Reading a minibinder's interface with an O-methyltransferase domain

A single lysine, rising from a strand beside a tryptophan, stands out among the largely hydrophobic side chains of this site. The target is an O-methyltransferase domain-containing protein from Phaseoleae, possibly just one domain of it, and the binder is a helical protein of 66 residues. All structures and outcomes here are computed, not measured, with each effect coming from a comparison of how modelled interfaces score.

Target sequence: MASDSQMVNLALRDCNLVFEGLESIVDVGGGTGATAKIISDAFPHLKFIVFDRPQVVGNLPGTNTLTYVGGDMFKSIPEADAVILKWILHNWTDKDCIKILENCKEAISSNGKRGKVILIDIVINEKQDEHEFTNLKQLMNVNMACVNGKERSEEEWKKLFMEAGFKDYKITNLTGLLSLVEIYP

Starting binder: SNEMEKMNLAELKVLKMAFALMVHTMEDMPGADSPPMQAMMAEFRRMKKMSEKAIPKQKKKDAANQ

A model of the two together, with the target as the first chain:
């Protein structure tokens, strides 16, 4: 088990740098905005667009720093410095993931700044995972097959990123179960 | 914990954010009710609560040092 000190160091070192320097974020599939609200507590200057299907966000009131936008992520994604994909891509086939990532790349590239995609998902690593986490990740992968999704290894993720035209990525292992992946055009 | 007593206010808020995000993400996962998932979420909830309690303590320290 990780000690309290290990958990603190992991969270501080990597989570802080992820959001440093950003001014705007689109939370794709962000629902009612819980993720955006959690992040805004630590980074109150960030402008959020919570982007989801019109049926999800159509009647939600925004604030000065959080706007709800209805749309279809397979068609286009609003412009921002970064796009968050939390628990989105594991629901989709490789082909669908590549299309979503292509639209993310367009969204973060259109203002002339170098942006990034922030993926929060499972990254299977059988060499580094403890036995307990390996079994849990494989069980999650079986559950995803029921919806034509899957949990993916780093090599499987890398193939998707590169096929969508991204050039580099950095993985932070948050919990042994969840990873945060920064993906750069 | 002793680690949190050494942190400034900005660091404590990032720590709270990190653990809150982990819990929120895990609550939406298929299989969240399984014992391993519940145990992991319990650890992150504990760490989140510790950071939440540390924030007002740090605010008092900052005020006393003004």
């Amino acid at each position: 088990m990780a000690s309290d000190s290990q958990m603190v160091n992991l969270a501080l070192r990597d989570c802080n740098l992820v959001f440093e320097g950003l001014e705007s974020i689109v939370d794709v599939g962000g629902g009612t905005g819980a993720t955006a609200k959690i992040i805004s507590d630590a980074f109150p200057h960030l402008k959020f667009i919570v982007f989801d299907r019109p049926q999800v966000v159509g009647n939600l009131p925004g604030t000065n720093t959080l706007t709800y936008v209805g749309g279809d992520m397979f068609k286009s994604i609003p412009e921002a410095d970064a796009v968050i994909l939390k628990w989105i891509l594991h629901n989709w086939t490789d082909k669908d993931c590549i299309k979503i990532l292509e639209n993310c790349k367009e969204a973060i590239s259109s203002n002339g700044k170098r942006g990034k995609v922030i993926l929060i998902d499972i990254v299977i690593n059988e060499k580094q995972d403890e036995h307990e986490f390996t079994n849990l990740k494989q069980l999650m992968n079986v559950n995803m097959a029921c919806v034509n999704g899957k949990e993916r290894s780093e090599e499987e993720w890398k193939k998707l990123f590169m096929e969508a035209g991204f050039k580099d990525y950095k993985i932070t292992n948050l919990t042994g179960l969840l990873s945060l992946v920064e993906i750069y055009p | 914990s002793n680690e949190m007593e050494k942190m400034n206010l900005a660091e404590l808020k990032v720590l709270k954010m990190a653990f809150a995000l982990m819990v929120h993400t895990m609550e939406d996962m298929p299989g969240a009710d399984s014992p391993p998932m519940q145990a992991m979420m319990a650890e992150f909830r504990r760490m989140k609560k510790m950071s939440e309690k540390a924030i007002p303590k740090q605010k008092k320290k900052d005020a006393a040092n003004q």

Each mutant is built on, and compared with, the best design so far, called the current lead. Replacements are always in the binder, and target residues are marked as such.

In the binder's second helix, A18 touches target A11 and C15, while H24 rests against target A34 and I38. What do A18F and H24D do?

Prediction: Affinity is expected to rise sharply, and this mutant becomes the current lead. F18 keeps alanine's partners and adds target L10, while D24 forms a salt bridge with target K86. Fuller hydrophobic packing and charge pairing are both plausible causes.

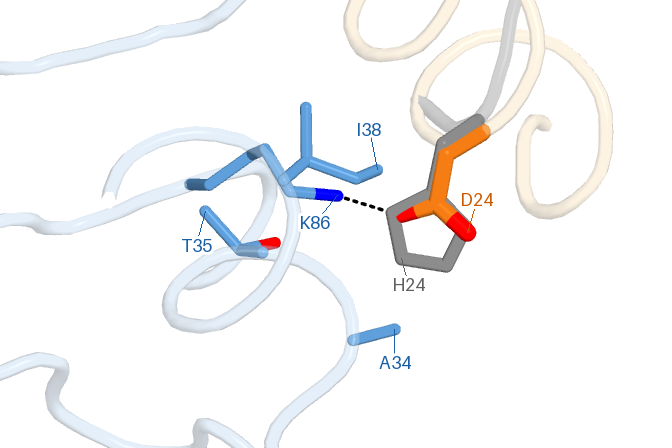
H24D beside target A34, I38 and K86, with the old side chain gray, the new one orange and target residues blue. Dashes in these pictures mark polar contacts in a single prediction; the discussion ignores those that don't recur across predictions.

V14, on the same helix, touches target L12, and D24 pairs with target K86. What follows from V14G with D24H?

Prediction: The score is essentially unchanged. G14 hydrogen-bonds to target N16 through its backbone, and H24 returns to target A34 and I38. The salt bridge seems dispensable, which points tentatively to F18 for the earlier gain.

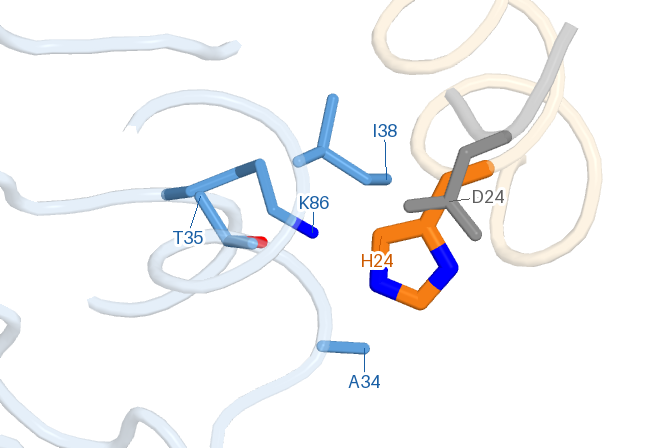
D24H near target A34, I38 and K86.

Neither A10 in the second helix nor P36 in the third has a lasting target contact. Do A10Q and P36E matter?

Prediction: The mutant is superior by the score and takes over as the current lead. Q10 hydrogen-bonds to the backbone of target A42, E36 meets target N141, and binder L21 settles against target T35, I38 and I39. Longer polar side chains may extend the interface, though neither is tested alone.

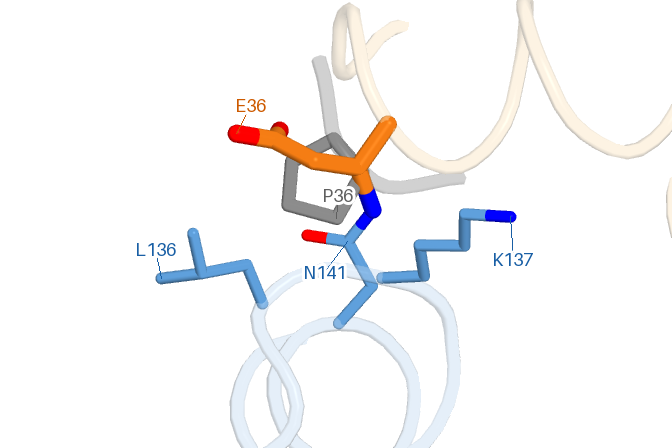
P36E near target L136, K137 and N141.

V14 now touches target L12, N16 and F43, and T25, further along the helix, touches target K86 and L178. How does V14Y with T25D fare?

Prediction: Computed affinity falls steeply. Y14 adds hydrogen bonds to the backbone of target C15 and N16, and D25 forms a salt bridge with target K86 but leaves target L178. Burying a carboxylate in hydrophobic surroundings may cost more than the bridge repays, and Q10 also loses its hydrogen bond.

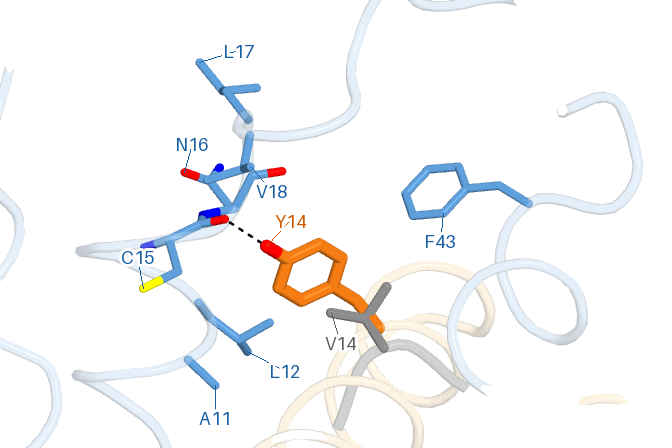
V14Y among target L12, C15, N16 and F43.

E3, in the first helix, hydrogen-bonds to target S5, and L21 lies against target T35, I38 and I39. What about E3G with L21F?

Prediction: Expected affinity holds level. G3 loses contact, while F21 keeps target T35 and swings toward target K86 and I120. A nonpolar ring apparently fits here.

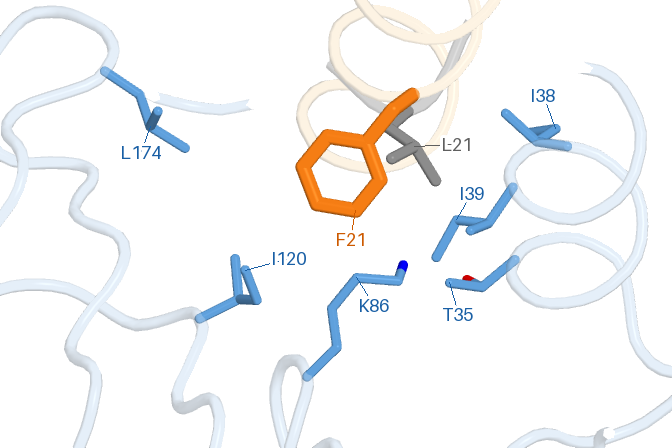
L21F among target T35, I39, K86 and I120.

With E3 bonded to target S5 and loop residue M29 resting on target W87, what do E3D and M29L change?

Prediction: The score scarcely moves. D3 only grazes target S5, suggesting that the hydrogen bond matters little, and L29 preserves the hydrophobic contact with the tryptophan.

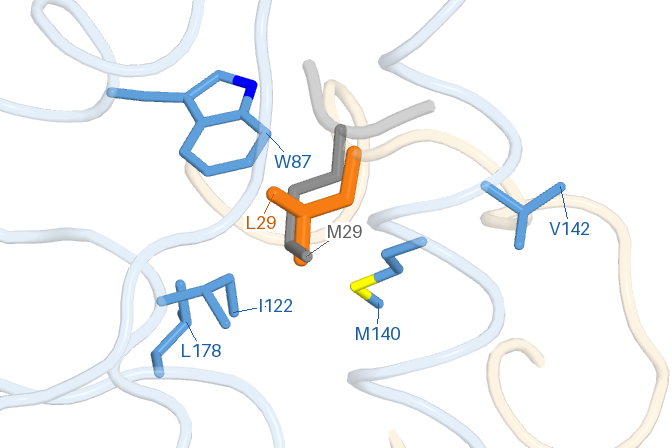
M29L beside target W87, M140 and L178.

In the second helix, K13 touches target A42, and M17 nestles among target F19, I38, I39, A42 and F43. What happens with K13V and M17Y?

Prediction: The mutant is far inferior by the score, and the model cannot place it reliably. A rigid, hydroxyl-bearing ring may not fit where flexible methionine does, but K13V could also contribute.

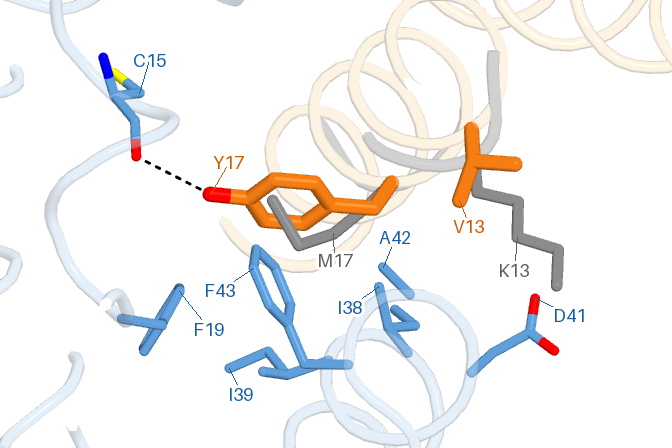
M17Y and K13V near target F19, I38, A42 and F43.

F18 touches target M7, L10, A11 and C15, M29 touches target W87, and M47 in the third helix touches target D4. Where do F18W, M29D and M47S take the design?

Prediction: Modelled affinity falls, and the binder shifts. W18 keeps target C15 but turns toward target F19, L174 and L180. D29 stays on target W87, and S47 merely brushes target M7. The larger ring may displace the helix, although trading two methionines for polar residues could also hurt.

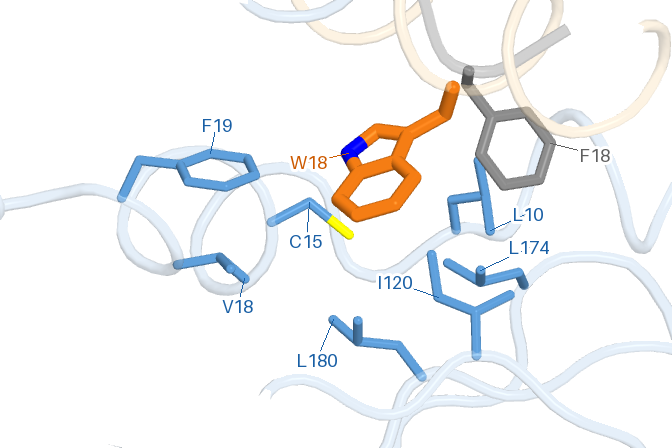
F18W among target C15, F19, L174 and L180.

D24 touches target I38 and pairs with target K86, while loop residue S34 has no regular partner. What comes of D24L and S34H?

Prediction: The two designs score about equally. L24 lies along target A34, T35 and I38, and H34 finds target L139. Hydrophobic packing seems able to stand in for the salt bridge.

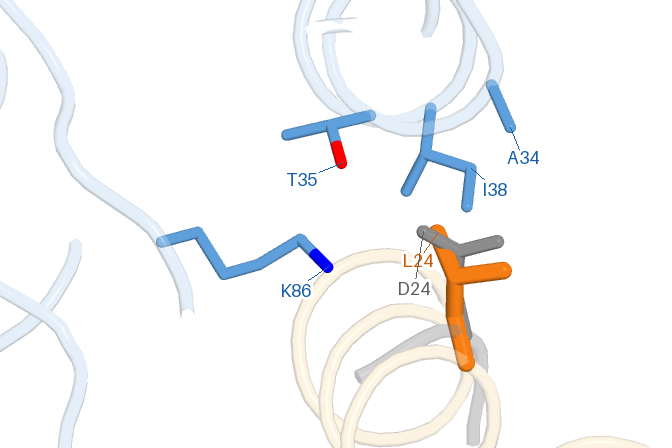
D24L beside target A34, T35, I38 and K86.

V14 contacts target L12, N16 and F43, and F44 in the third helix contacts target M7. What is the effect of V14G with F44H?

Prediction: Expected affinity drops a long way, and the binder moves. G14 keeps only faint contacts, H44 touches target M7 and T175, and F18 loses target M7 and L10. Since V14G is tolerated in an earlier mutant, suspicion falls on the more polar H44, or on the combination.

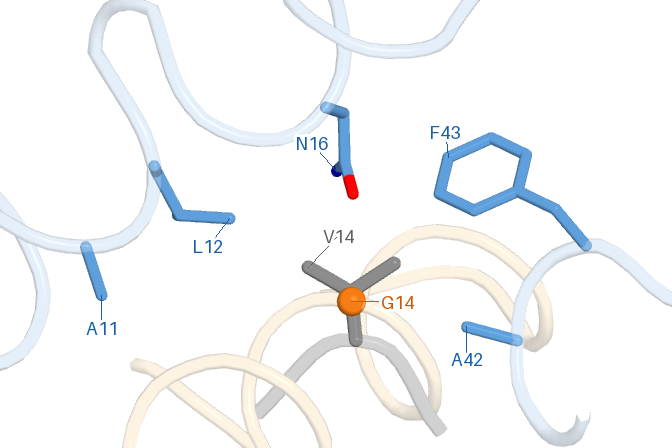
V14G near target L12, N16, A42 and F43.

Along the target's first helix, binder E3 bonds to target S5, binder L15 touches target V8, and binder E43 sits near the like charge of target D4. How do E3Q, L15Y and E43Y compare?

Prediction: By the score, this mutant is much inferior. Q3 and Y15 touch target V8, Y15 adds target A11, and Y43 skims target M1 and D4. These contacts do not explain the loss, but removing the repulsion is evidently not enough to prevent it.

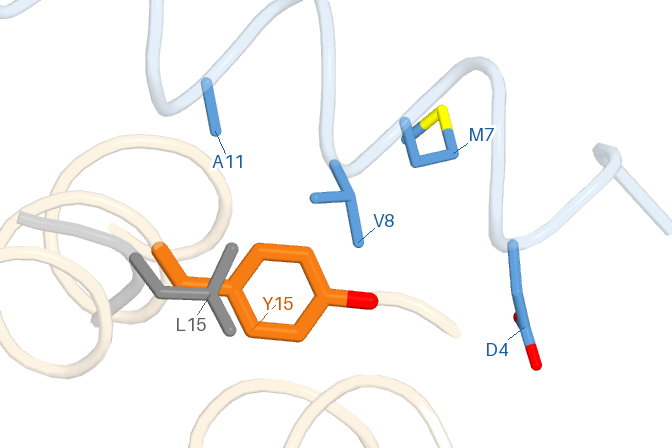
L15Y beside target V8 and A11.

L21 touches target T35, I38 and I39, and E36 touches target N141. What results from L21I and E36A?

Prediction: Computed affinity falls heavily. I21 loses target T35, and A36 leaves target N141. Isoleucine's branching near the backbone may fit poorly, or the glutamate may be missed.

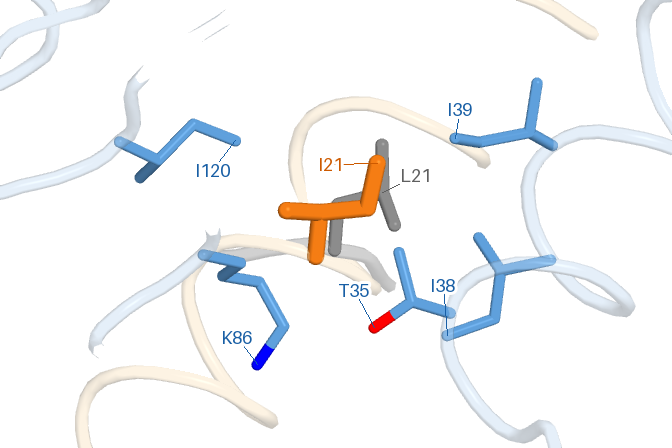
L21I near target T35, I38 and I39.

A20 adjoins L21 in the second helix, and both touch target I38. What do A20V and L21Y bring?

Prediction: The score shows a large loss. V20 stays on target I38, while Y21 reaches target K86 and I120, much as phenylalanine does without penalty. The added hydroxyl may be costly to bury, or valine may crowd the helix.

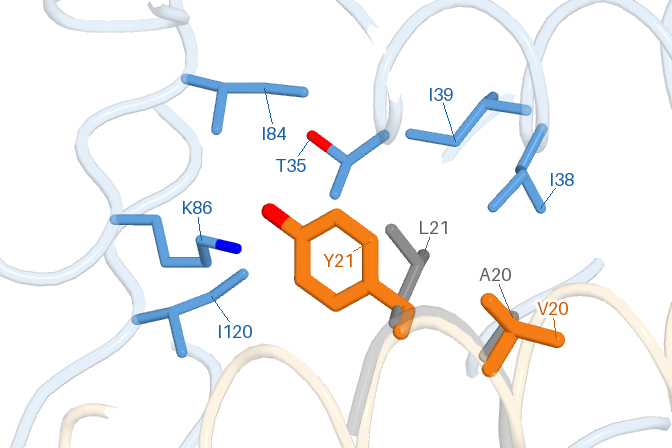
L21Y and A20V among target T35, I38, K86 and I120.

In the loop after the second helix, M29 rests on target W87 and P30 grazes target A145. What of M29L with P30Y?

Prediction: Modelled affinity stays about where it is. L29 touches target W87 and M140, and Y30 meets target N143. The loop appears accommodating, with added contacts bringing no clear benefit.

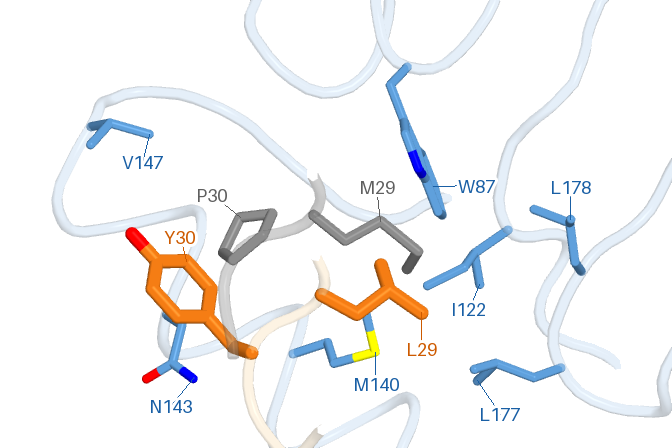
M29L and P30Y near target W87, M140 and N143.

Binder M7, in a loop, touches target L12, and L21 contacts target T35, I38 and I39. How does M7L with L21A perform?

Prediction: Expected affinity falls greatly. L7 retains its partner, but A21 hardly reaches even target I38. An unfilled hydrophobic space is the likeliest cause.

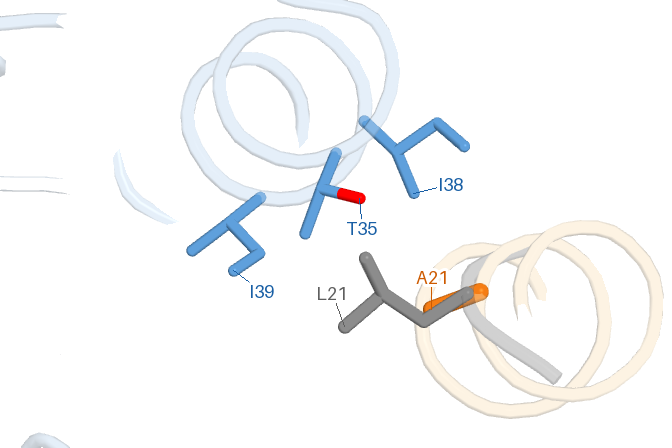
L21A near target T35, I38 and I39.

D28, late in the second helix, lightly touches target K86 and W87, and E36 meets target N141. What follows from D28Q and E36Y?

Prediction: The mutant proves far inferior by the score. Q28 remains marginal, while Y36 moves to target F133. Both mutants that remove E36 suffer, hinting that it matters, though each carries a second replacement.

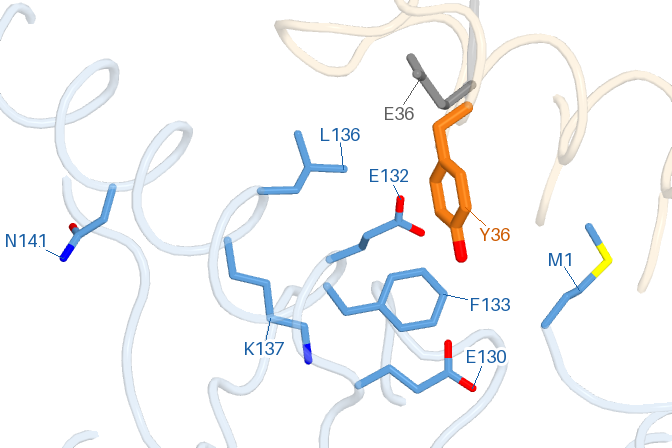
E36Y near target F133 and N141.

V14 touches target L12, N16 and F43, T25 touches target K86 and L178, and M37 in the third helix has no consistent partner. What do V14Y, T25I and M37L do?

Prediction: Computed affinity rises, making this the current lead. Y14 adds target A11 and a hydrogen bond to the backbone of target C15. I25 packs among target K86, W87, I120 and L178, with a backbone hydrogen bond to the tryptophan, while L37 stays out of contact. Since Y14 also appears in the poorly scoring T25D mutant, the contrast suggests that position 25 favors a hydrophobic side chain.

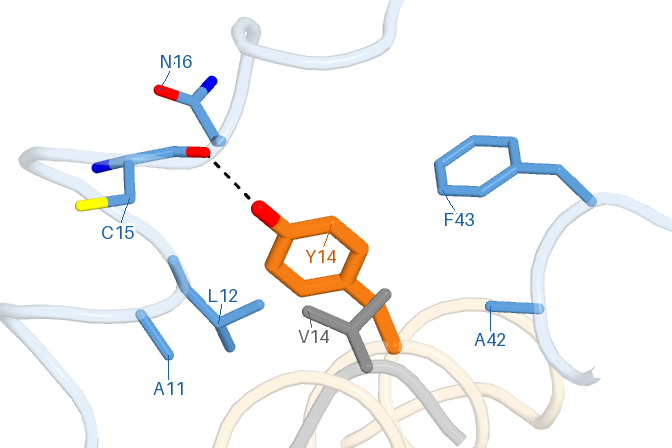
V14Y among target A11, L12, C15, N16 and F43.

E3 bonds to target S5, F18 touches target L10, A11 and C15, and L21 now touches target F19 and I39. What happens with E3Y, F18M and L21V?

Prediction: Expected affinity falls drastically, and no dependable binding arrangement emerges. Shrinking two central hydrophobic side chains together may undermine the interface, though there are no reliable contacts to confirm this.

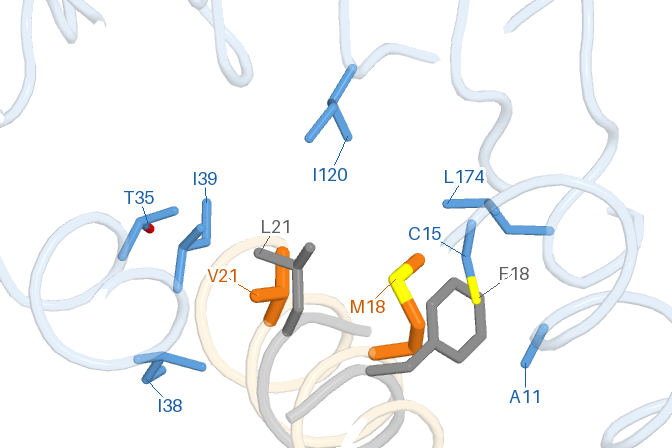
F18M and L21V near target A11, C15, I38 and I39.

The best design overall carries A10Q, V14Y, A18F, H24D, T25I, P36E and M37L. It is far superior to the start by the score, and its interface is confidently modelled.

Final binder: SNEMEKMNLQELKYLKMFFALMVDIMEDMPGADSPELQAMMAEFRRMKKMSEKAIPKQKKKDAANQ

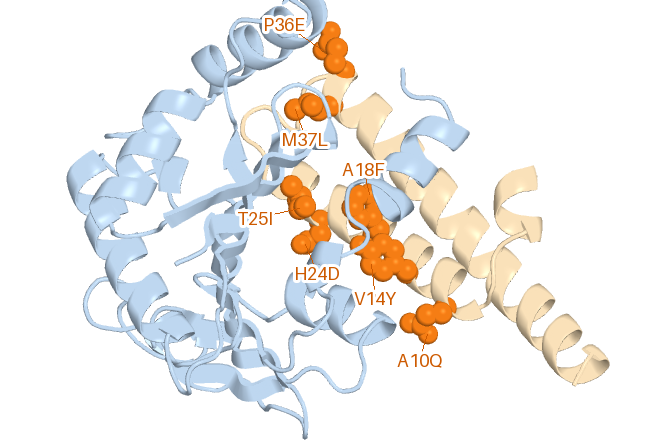
The final complex, with the target pale blue, the binder pale orange and side chains that differ from the start as orange spheres.

The predictions favor a binder whose second helix presents a well-fitted hydrophobic face. That means methionine at 17 against target F19, I38 and I39, phenylalanine at 18 against target L10, A11 and C15, leucine or perhaps phenylalanine at 21, and isoleucine at 25 beside target W87, I120 and L178. Tyrosine at 14 suits the patch around target L12 and F43 when accompanied by I25. Glutamate at 36 and phenylalanine at 44 seem worth keeping, while positions 3, 24 and 30 appear more forgiving, and 29 accepts methionine or leucine.

The predictions disfavor aspartate at 25, tyrosine at 17 or 21, small or beta-branched residues at 21, and tryptophan or methionine at 18, although each is seen only alongside other replacements. A salt bridge to target K86 looks optional, and close nonpolar packing appears to matter more.